Q: The target is a type I restriction modification DNA specificity domain-containing protein: MTRYRFDQIAENSTAKKKPEDSDRERYVGLEHLDPGTLEVTRWGAEVTPKGDKLLMKKGDVLFGRRRAYQKKVGIAPFDGIFSAHGMVLRPKADVVDPMFFPFFISSDMFLDEAIRVSVGSLSPTANWKDLRTLEFDLPSPGKQRELAGILSEAESLKGHYRKLLTTCDDVVKSQFGRRRCAA

The starting antibody Fv, numbered sequentially along each chain, is: VH: QVQLVQSGAEVKKPGSSVKVSCKASGGTFKYYYISWVRQAPGQGLEYLGEVLMFFDYTNYNKKFKGRVTITADKSTSTAYMELSSLRSEDTAVYYCAREDAWTPTGGGPLNYWGQGTMVTVSS VL: DVVMTQSPLSLPVTLGQPASISCRSSQSLVEDSGDNNLNWFQQRPGQSPRRLIYKASNRDSGVPDRFSGSGSGTDFTLKISRVEAEDVGVYYCMQSLSFRYTFGQGTKLEIK

A model of the two together, with the target as the first chain:
């Protein structure tokens, strides 16, 4: 385990664009991020989104920083645009393995700290200025790759169960429901 | 079975560039790394960098910064290594190697290797 | 960068006799779990490298049981209990603790 500041682990990509009509088919909103899964299977907008949106590239980690307690984290399925109420995170590959990084961001270790430093009563929001100085212990690079393999297999299995058990997952989506279905 | 098949030998002049391909086939993992390692004649092994297949994530040995570019083409499962501003000391066999996820019986760093590509830099 | 140092660099051995190769790292390679981020590779003449040992002591599939790895932390050893003609080649240790893998200098094993 080695201790890092979050800005040593991740880059916050703030690049934006004004949406065009063709961007409607490549838009991911916070409503398209589901707690309990990193997979983004829904996207798009019926009308061209208003205001500048974040640019995302396939593989970027999409964090729902507005109402962070909802624990919405996804992996960008393509190049496109993402809600300005979110955050586009990229791994600093010298410190964190790119396959491990999504699991770190979706972990309770990270998300509980993001919730703790959120500001606002009605829509608590995690801001980069507060996230960047948080400290986390990361396993060695070799261990990160080992864990990423295990977690990727577990994520695939949860995907199959989620398709079969969607009705039992509805109550706990904003909390810790992805690992507590059924019981 | 995992196989890594590299492009053929190349003879290059100083100051030019070379692009070596590595086609991956087989195996059960959707995501894996392709690393590049070179070996000058009579010398040891030297790590150049890696790419995570099907994503735009690369990592380079800083010794080669600015001269090495590693890319991937997901449609053909092929990784590429391009070395620019070639010098005579870049004469070497260039290997690609694969890293799969760990399993109880294997996986992990550089557990499969390509056949190597000889790159000769001479006038 | 983690520096890997092998000894000896040249190892002439009589056929059927044991061989031992040492590898030392500039940093500890052991995880909290006890696993070591140390790998051994064999390169036969004219061939690509082949991994023999992972996590310091685990043989890859198809590696003869005359090969064994040991050690922890900073000091590691590859042993061949009875050297055979096909064992001729260069042996490398490699650390996988960091993302920038580094190799030892290599040990050339030859039959006397």
């Amino acid at each position: 385990m080695t201790r890092y500041r979050f800005d040593q682990i991740a880059e916050n990509s703030t690049a934006k664009k004004k949406p065009e009509d063709s961007d409607r088919e490549r838009y991911v909103g916070l409503e398209h991020l589901d707690p309990g899964t990193l997979e983004v299977t829904r996207w798009g907008a019926e009308v061209t989104p208003k205001g500048d949106k974040l640019l995302m590239k396939k593989g970027d980690v999409l964090f729902g920083r507005r109402r962070a307690y909802q624990k919405k984290v996804g992996i960008a399925p393509f190049d496109g645009i993402f809600s300005a109420h979110g955050m586009v995170l990229r791994p600093k590959a010298d410190v964190v393995d790119p396959m491990f990084f999504p699991f770190f961001i979706s972990s309770d270790m990270f998300l509980d700290e993001a919730i703790r430093v959120s500001v606002g009563s009605l829509s608590p929001t995690a801001n980069w200025k507060d996230l960047r100085t948080l400290e986390f212990d990361l396993p060695s690079p070799g261990k990160q790759r080992e864990l990423a393999g295990i977690l990727s297999e577990a994520e695939s299995l949860k995907g199959h169960y989620r398709k079969l058990l969607t009705t039992c997952d509805d109550v706990v989506k904003s909390q810790f429901g992805r690992r507590r279905c059924a019981a | 079975q995992v196989q890594l098949v590299q492009s053929g030998a190349e003879v290059k002049k100083p100051g030019s560039s070379v692009k070596v391909s590595c086609k991956a086939s087989g195996g059960t993992f959707k995501y894996y790394y392709i690393s590049w390692v070179r070996q000058a004649p009579g010398q040891g092994l030297e790590y150049l960098g890696e790419v995570l297949m099907f994503f735009d994530y690369t990592n380079y040995n800083k010794k080669f910064k600015g001269r090495v570019t590693i890319t991937a083409d997901k449609s053909t499962s092929t990784a590429y290594m391009e070395l620019s501003s070639l010098r005579s000391e870049d004469t070497a066999v260039y290997y690609c190697a694969r890293e799969d996820a760990w399993t109880p019986t294997g996986g992990g760093p550089l557990n499969y290797w390509g056949q190597g590509t000889m790159v000769t830099v001479s006038s | 960068d983690v520096v890997m140092t092998q000894s000896p660099l040249s190892l002439p051995v009589t056929l059927g006799q044991p061989a031992s190769i040492s590898c030392r790292s500039s940093q500890s390679l052991v995880e909290d779990s006890g696993d070591n981020n140390l790998n051994w590779f064999q390169q036969r003449p004219g061939q690509s490298p082949r991994r023999l040992i992972y996590k310091a002591s685990n043989r890859d599939s198809g590696v003869p049981d005359r090969f064994s790895g040991s050690g922890s932390g900073t000091d590691f050893t590859l042993k061949i209990s009875r050297v055979e003609a096909e064992d001729v080649g260069v042996y490398y240790c490699m650390q996988s603790l960091s993302f920038r893998y580094t190799f030892g200098q290599g040990t050339k094993l030859e039959i006397k």

A: Every structure and binding effect here is computed, not measured.

Q: Heavy-chain Y57 rests against target P91 and P98, and light-chain F99 against target A93–D97, P141 and R145. Could heavy-chain Y57N with light-chain S33V/F99S, where S33 grazes target K143, cost the binder some grip?

A: Yes, the predicted grip loosens greatly. No reliable pose emerges, but replacing both rings with small polar groups probably strips away packing.

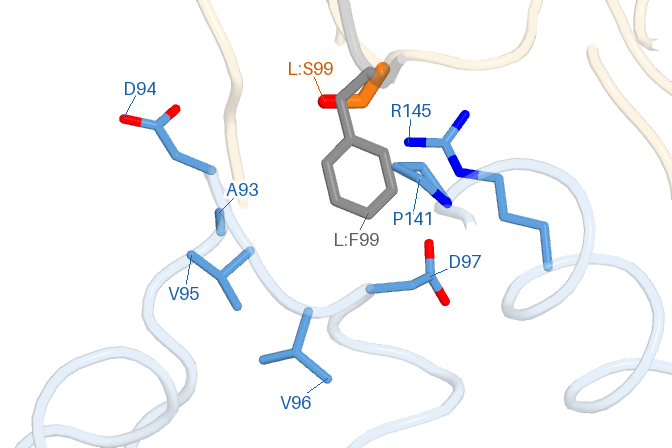
Light-chain F99S, overlaid on the parent pose near target A93–D97, P141 and R145, with the old side chain gray, the new orange and the target blue. These views use one predicted model apiece and draw its polar contacts as dashes; only those that persist from model to model count as bonds in the text.

Q: Next is heavy-chain E50R with light-chain K55H/L97M. E50 and K55 form salt bridges with target R145 and E146 respectively, while L97 brushes target S140–G142. Do we lose affinity?

A: Yes, predicted affinity falls. The new contacts are uncertain, though both bridges are probably lost, and arginine may repel target R145.

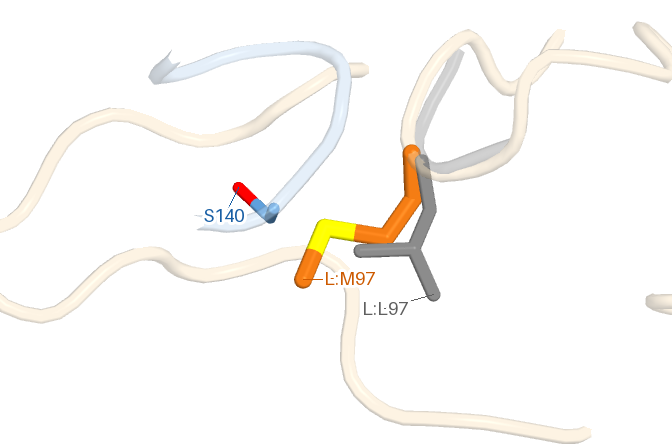
Light-chain L97M beside target S140.

Q: Light-chain D35 sits near the like-charged target E146. Would light-chain D35Y/L97Y with heavy-chain Y57Q disrupt binding?

A: Yes, modelled binding is severely disrupted, with no dependable pose. Lost packing on the target prolines, or crowding by the new tyrosines, may outweigh any relief from repulsion.

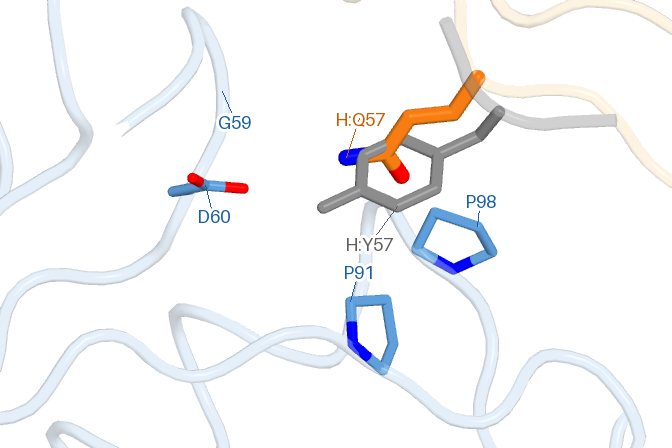
Heavy-chain Y57Q near target P91 and P98.

Q: Light-chain N37 lightly contacts target S140 and G142. Is binding lower or higher after light-chain N37Q with heavy-chain Y57W?

A: Lower, in the prediction, and the pose is unresolved. Both replacements keep the general chemistry but add size, so either may fit poorly.

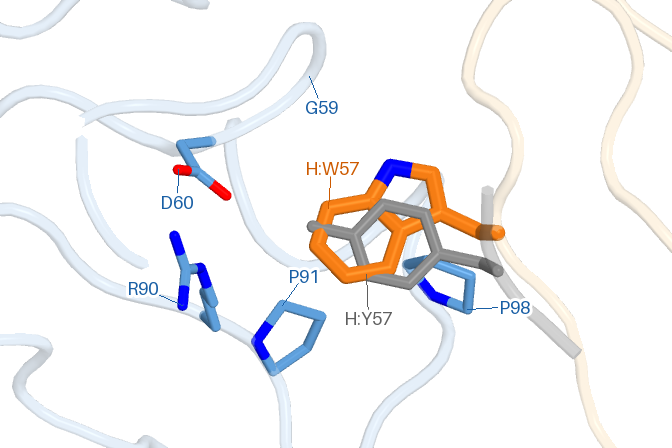
Heavy-chain Y57W near target R90, P91 and P98.

Q: Heavy-chain F55 leans on target G59. Does heavy-chain F55S with light-chain F99V bind better or worse than the parent sequence?

A: Worse, as computed. Lost aromatic surface is a plausible cause, but there is no trustworthy pose to check.

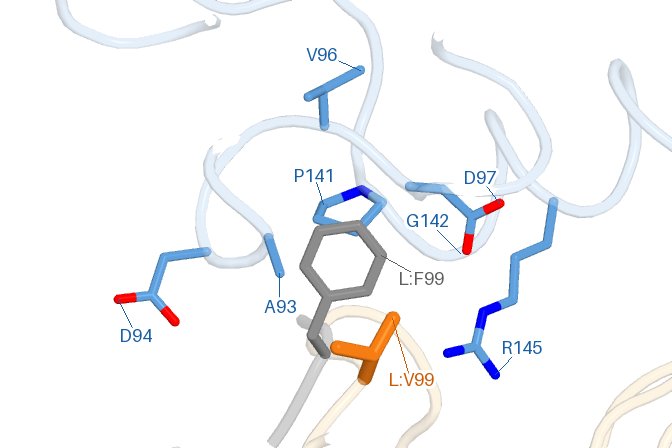
Light-chain F99V near target D94, D97, P141 and R145.

Q: Light-chain E31 hydrogen-bonds to target S140. Could light-chain E31H/S33D/L97V loosen the grip?

A: No, the predicted grip stays about as before, so the starting sequence remains the parent. H31 lies against target S140 without the hydrogen bond, and V97 makes only glancing contact. D33 forms a salt bridge with target K143 but also approaches the negative target E146. Gains and losses may cancel.

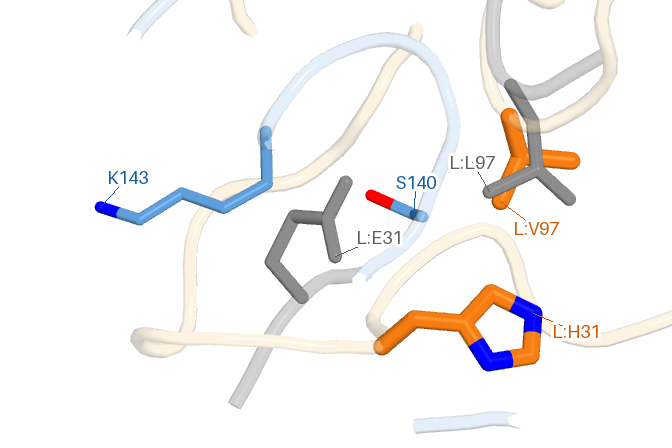
Light-chain E31H/L97V with target S140 and K143.

Q: Light-chain D32 only just reaches target M1, as S33 does target K143. If we make light-chain D32Y/S33D, do we lose affinity?

A: No, we gain predicted affinity, and this becomes the parent sequence. Y32 spreads over target M1, P139 and K143, while light-chain D33 and D35 both form salt bridges with that lysine. Lysine offers a hydrocarbon stem for a ring and a charged tip for acids, which may explain the gain, though neither replacement is tested alone.

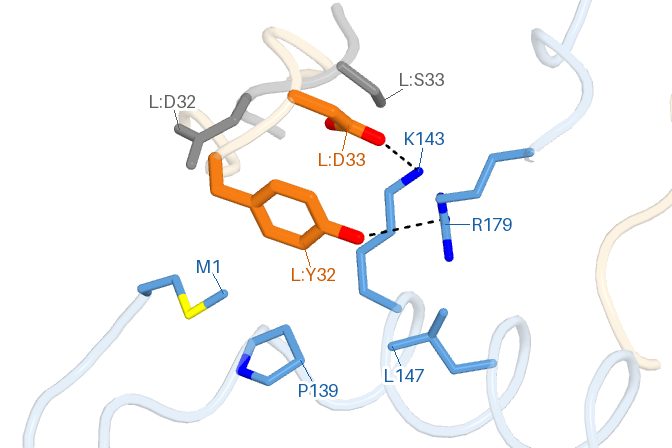
Light-chain D32Y/S33D with target M1, P139 and K143.

Q: Light-chain D33 now pairs with target K143, and F99 covers target D94–D97 and P141. Would light-chain D33R/F99M disrupt binding?

A: Yes, predicted binding drops sharply. R33 finds no stable partner, while the methionine covers much the same patch as the ring. The charge reversal is the likelier cause, although methionine could contribute.

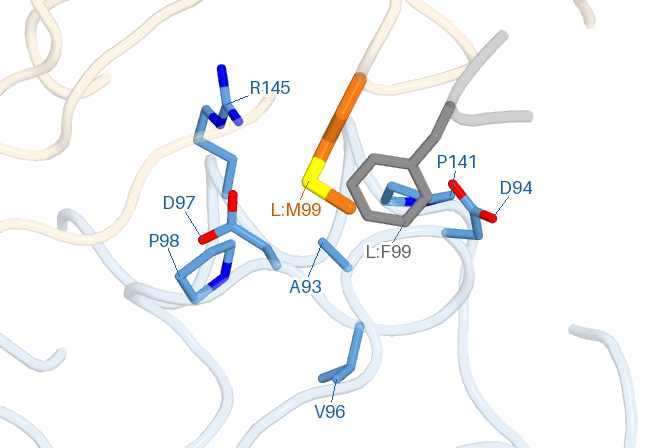
Light-chain F99M near target D94, D97, P98 and P141.

Q: Heavy-chain Y57 now touches target A93 and P98, and light-chain E31 hydrogen-bonds to the side chain and backbone of target S140. Is binding lower or higher after heavy-chain Y57F with light-chain E31D?

A: Much lower, by prediction, with no reliable pose. Both replacements look conservative, but the shorter acid may not reach target S140, and the tyrosine hydroxyl may matter too.

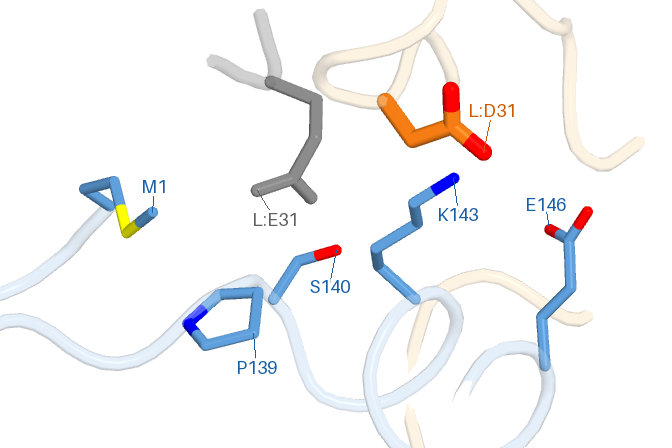
Light-chain E31D near target P139, S140 and K143.

Q: Heavy-chain E99 forms a salt bridge with target R145, and light-chain N37 now hydrogen-bonds to target S140. Tell me whether heavy-chain E99T with light-chain N37F/F99I binds better or worse.

A: Better, as modelled, and all three replacements carry forward. The pose shifts: light-chain F37 settles against target G142 and K143, and light-chain I99 against target P141 and R145. Heavy-chain T99 has no lasting contact. New packing at the start of this target helix may outweigh the lost bridge, but the contributions cannot be separated.

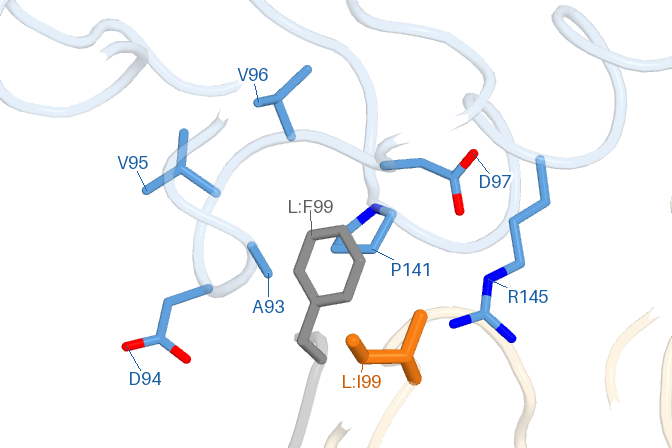
Light-chain F99I with target A93–D97, P141 and R145.

Q: Heavy-chain W102 rests on target E146, while light-chain L97 touches target S140 and shares a backbone hydrogen bond with target G142. Could heavy-chain W102N with light-chain F37Y/L97T cost some grip?

A: No, the expected grip is about unchanged, and the parent sequence stays. N102 hydrogen-bonds to target E146, Y37 to target K143 and E146, and T97 to target S140. Polar groups give up water to make such bonds, which may be why nothing is gained overall.

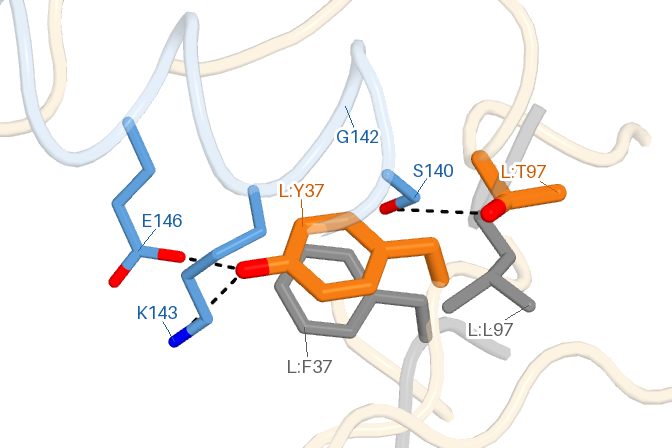
Light-chain F37Y/L97T with target S140, G142, K143 and E146.

Q: Light-chain Y32 covers target M1, P139 and K143, and light-chain S96 skims target G142. If we make light-chain Y32L/S96N with heavy-chain Y57D, do we lose affinity?

A: Yes, predicted affinity falls steeply. The pose is uncertain, but both tyrosine rings are gone, and aspartate probably suits the nonpolar target A93 and P98 poorly.

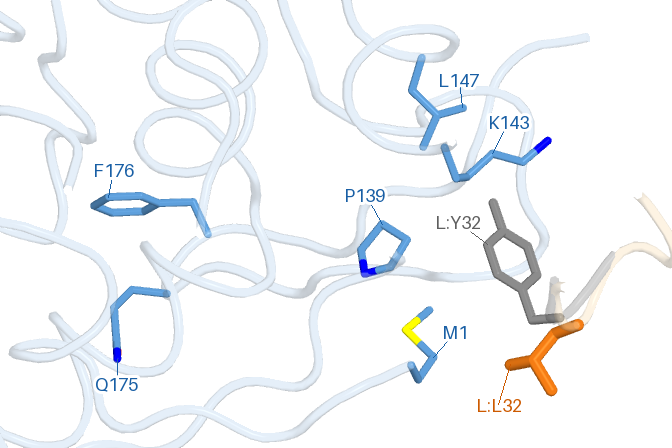
Light-chain Y32L near target M1, P139 and K143.

Q: Heavy-chain T99 lacks a partner, and light-chain L97 meets target S140 and G142. Would heavy-chain T99E with light-chain L97F disrupt binding?

A: No, it enhances predicted binding and becomes the parent sequence. Heavy-chain E99 regains its salt bridge with target R145, while light-chain F97 keeps the contacts leucine made. The restored bridge is the most visible explanation, though the larger ring may help.

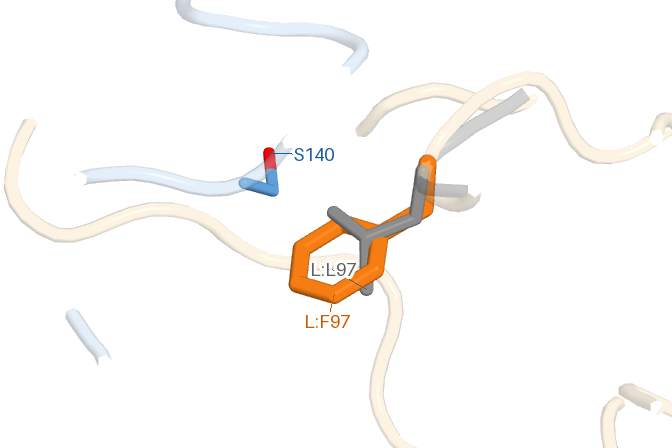
Light-chain L97F beside target S140.

Q: Heavy-chain K30 grazes target S156, and heavy-chain E50 bridges to target R145. Is binding lower or higher after heavy-chain K30T/E50S?

A: Neither; predicted binding is essentially the same, and the parent sequence stays. T30 has no consistent contact, and S50 scarcely reaches target R145. That bridge seems dispensable here, perhaps because heavy-chain E99 pairs with the same arginine.

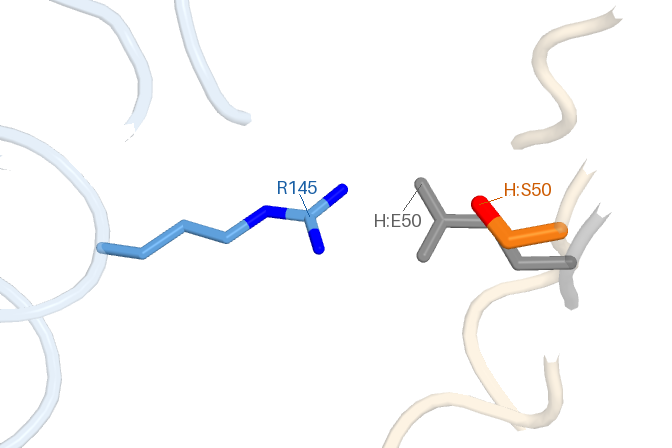
Heavy-chain E50S beside target R145.

Q: Which variant is best overall?

A: The one with the starting heavy chain and light-chain D32Y/S33D/N37F/L97F/F99I. It has a confidently modelled interface and is predicted to bind far better than the start: VH: QVQLVQSGAEVKKPGSSVKVSCKASGGTFKYYYISWVRQAPGQGLEYLGEVLMFFDYTNYNKKFKGRVTITADKSTSTAYMELSSLRSEDTAVYYCAREDAWTPTGGGPLNYWGQGTMVTVSS VL: DVVMTQSPLSLPVTLGQPASISCRSSQSLVEYDGDNFLNWFQQRPGQSPRRLIYKASNRDSGVPDRFSGSGSGTDFTLKISRVEAEDVGVYYCMQSFSIRYTFGQGTKLEIK

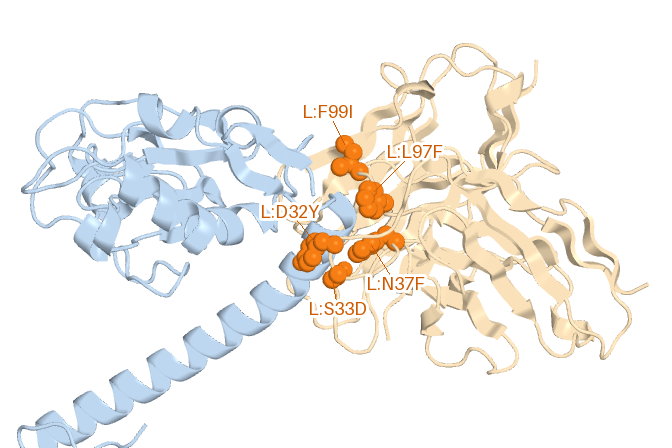
The final complex, with the target pale blue, the binder pale orange and side chains that differ from the start as orange spheres.

Q: What does this target want from a binder?

A: The predictions favor acids facing its positive residues: light-chain D33 and D35 at target K143, and heavy-chain E99 at target R145, where heavy-chain E50 appears optional. They also favor light-chain E31 reaching target S140.

Around these, they favor aromatic and nonpolar packing: light-chain Y32 on target M1 and P139, light-chain F37, F97 and I99 along target S140–K143, and heavy-chain Y57 on target A93 and P98. That last tyrosine also hydrogen-bonds to target R145 in the final model, and every variant replacing it fares worse.

They disfavor a positive charge at light-chain 33 or heavy-chain 50, a shorter acid at light-chain 31, and serine or valine at light-chain 99. Extra hydrogen bonds need not bring a gain. Since the replacements always come in groups, each of these preferences remains an inference.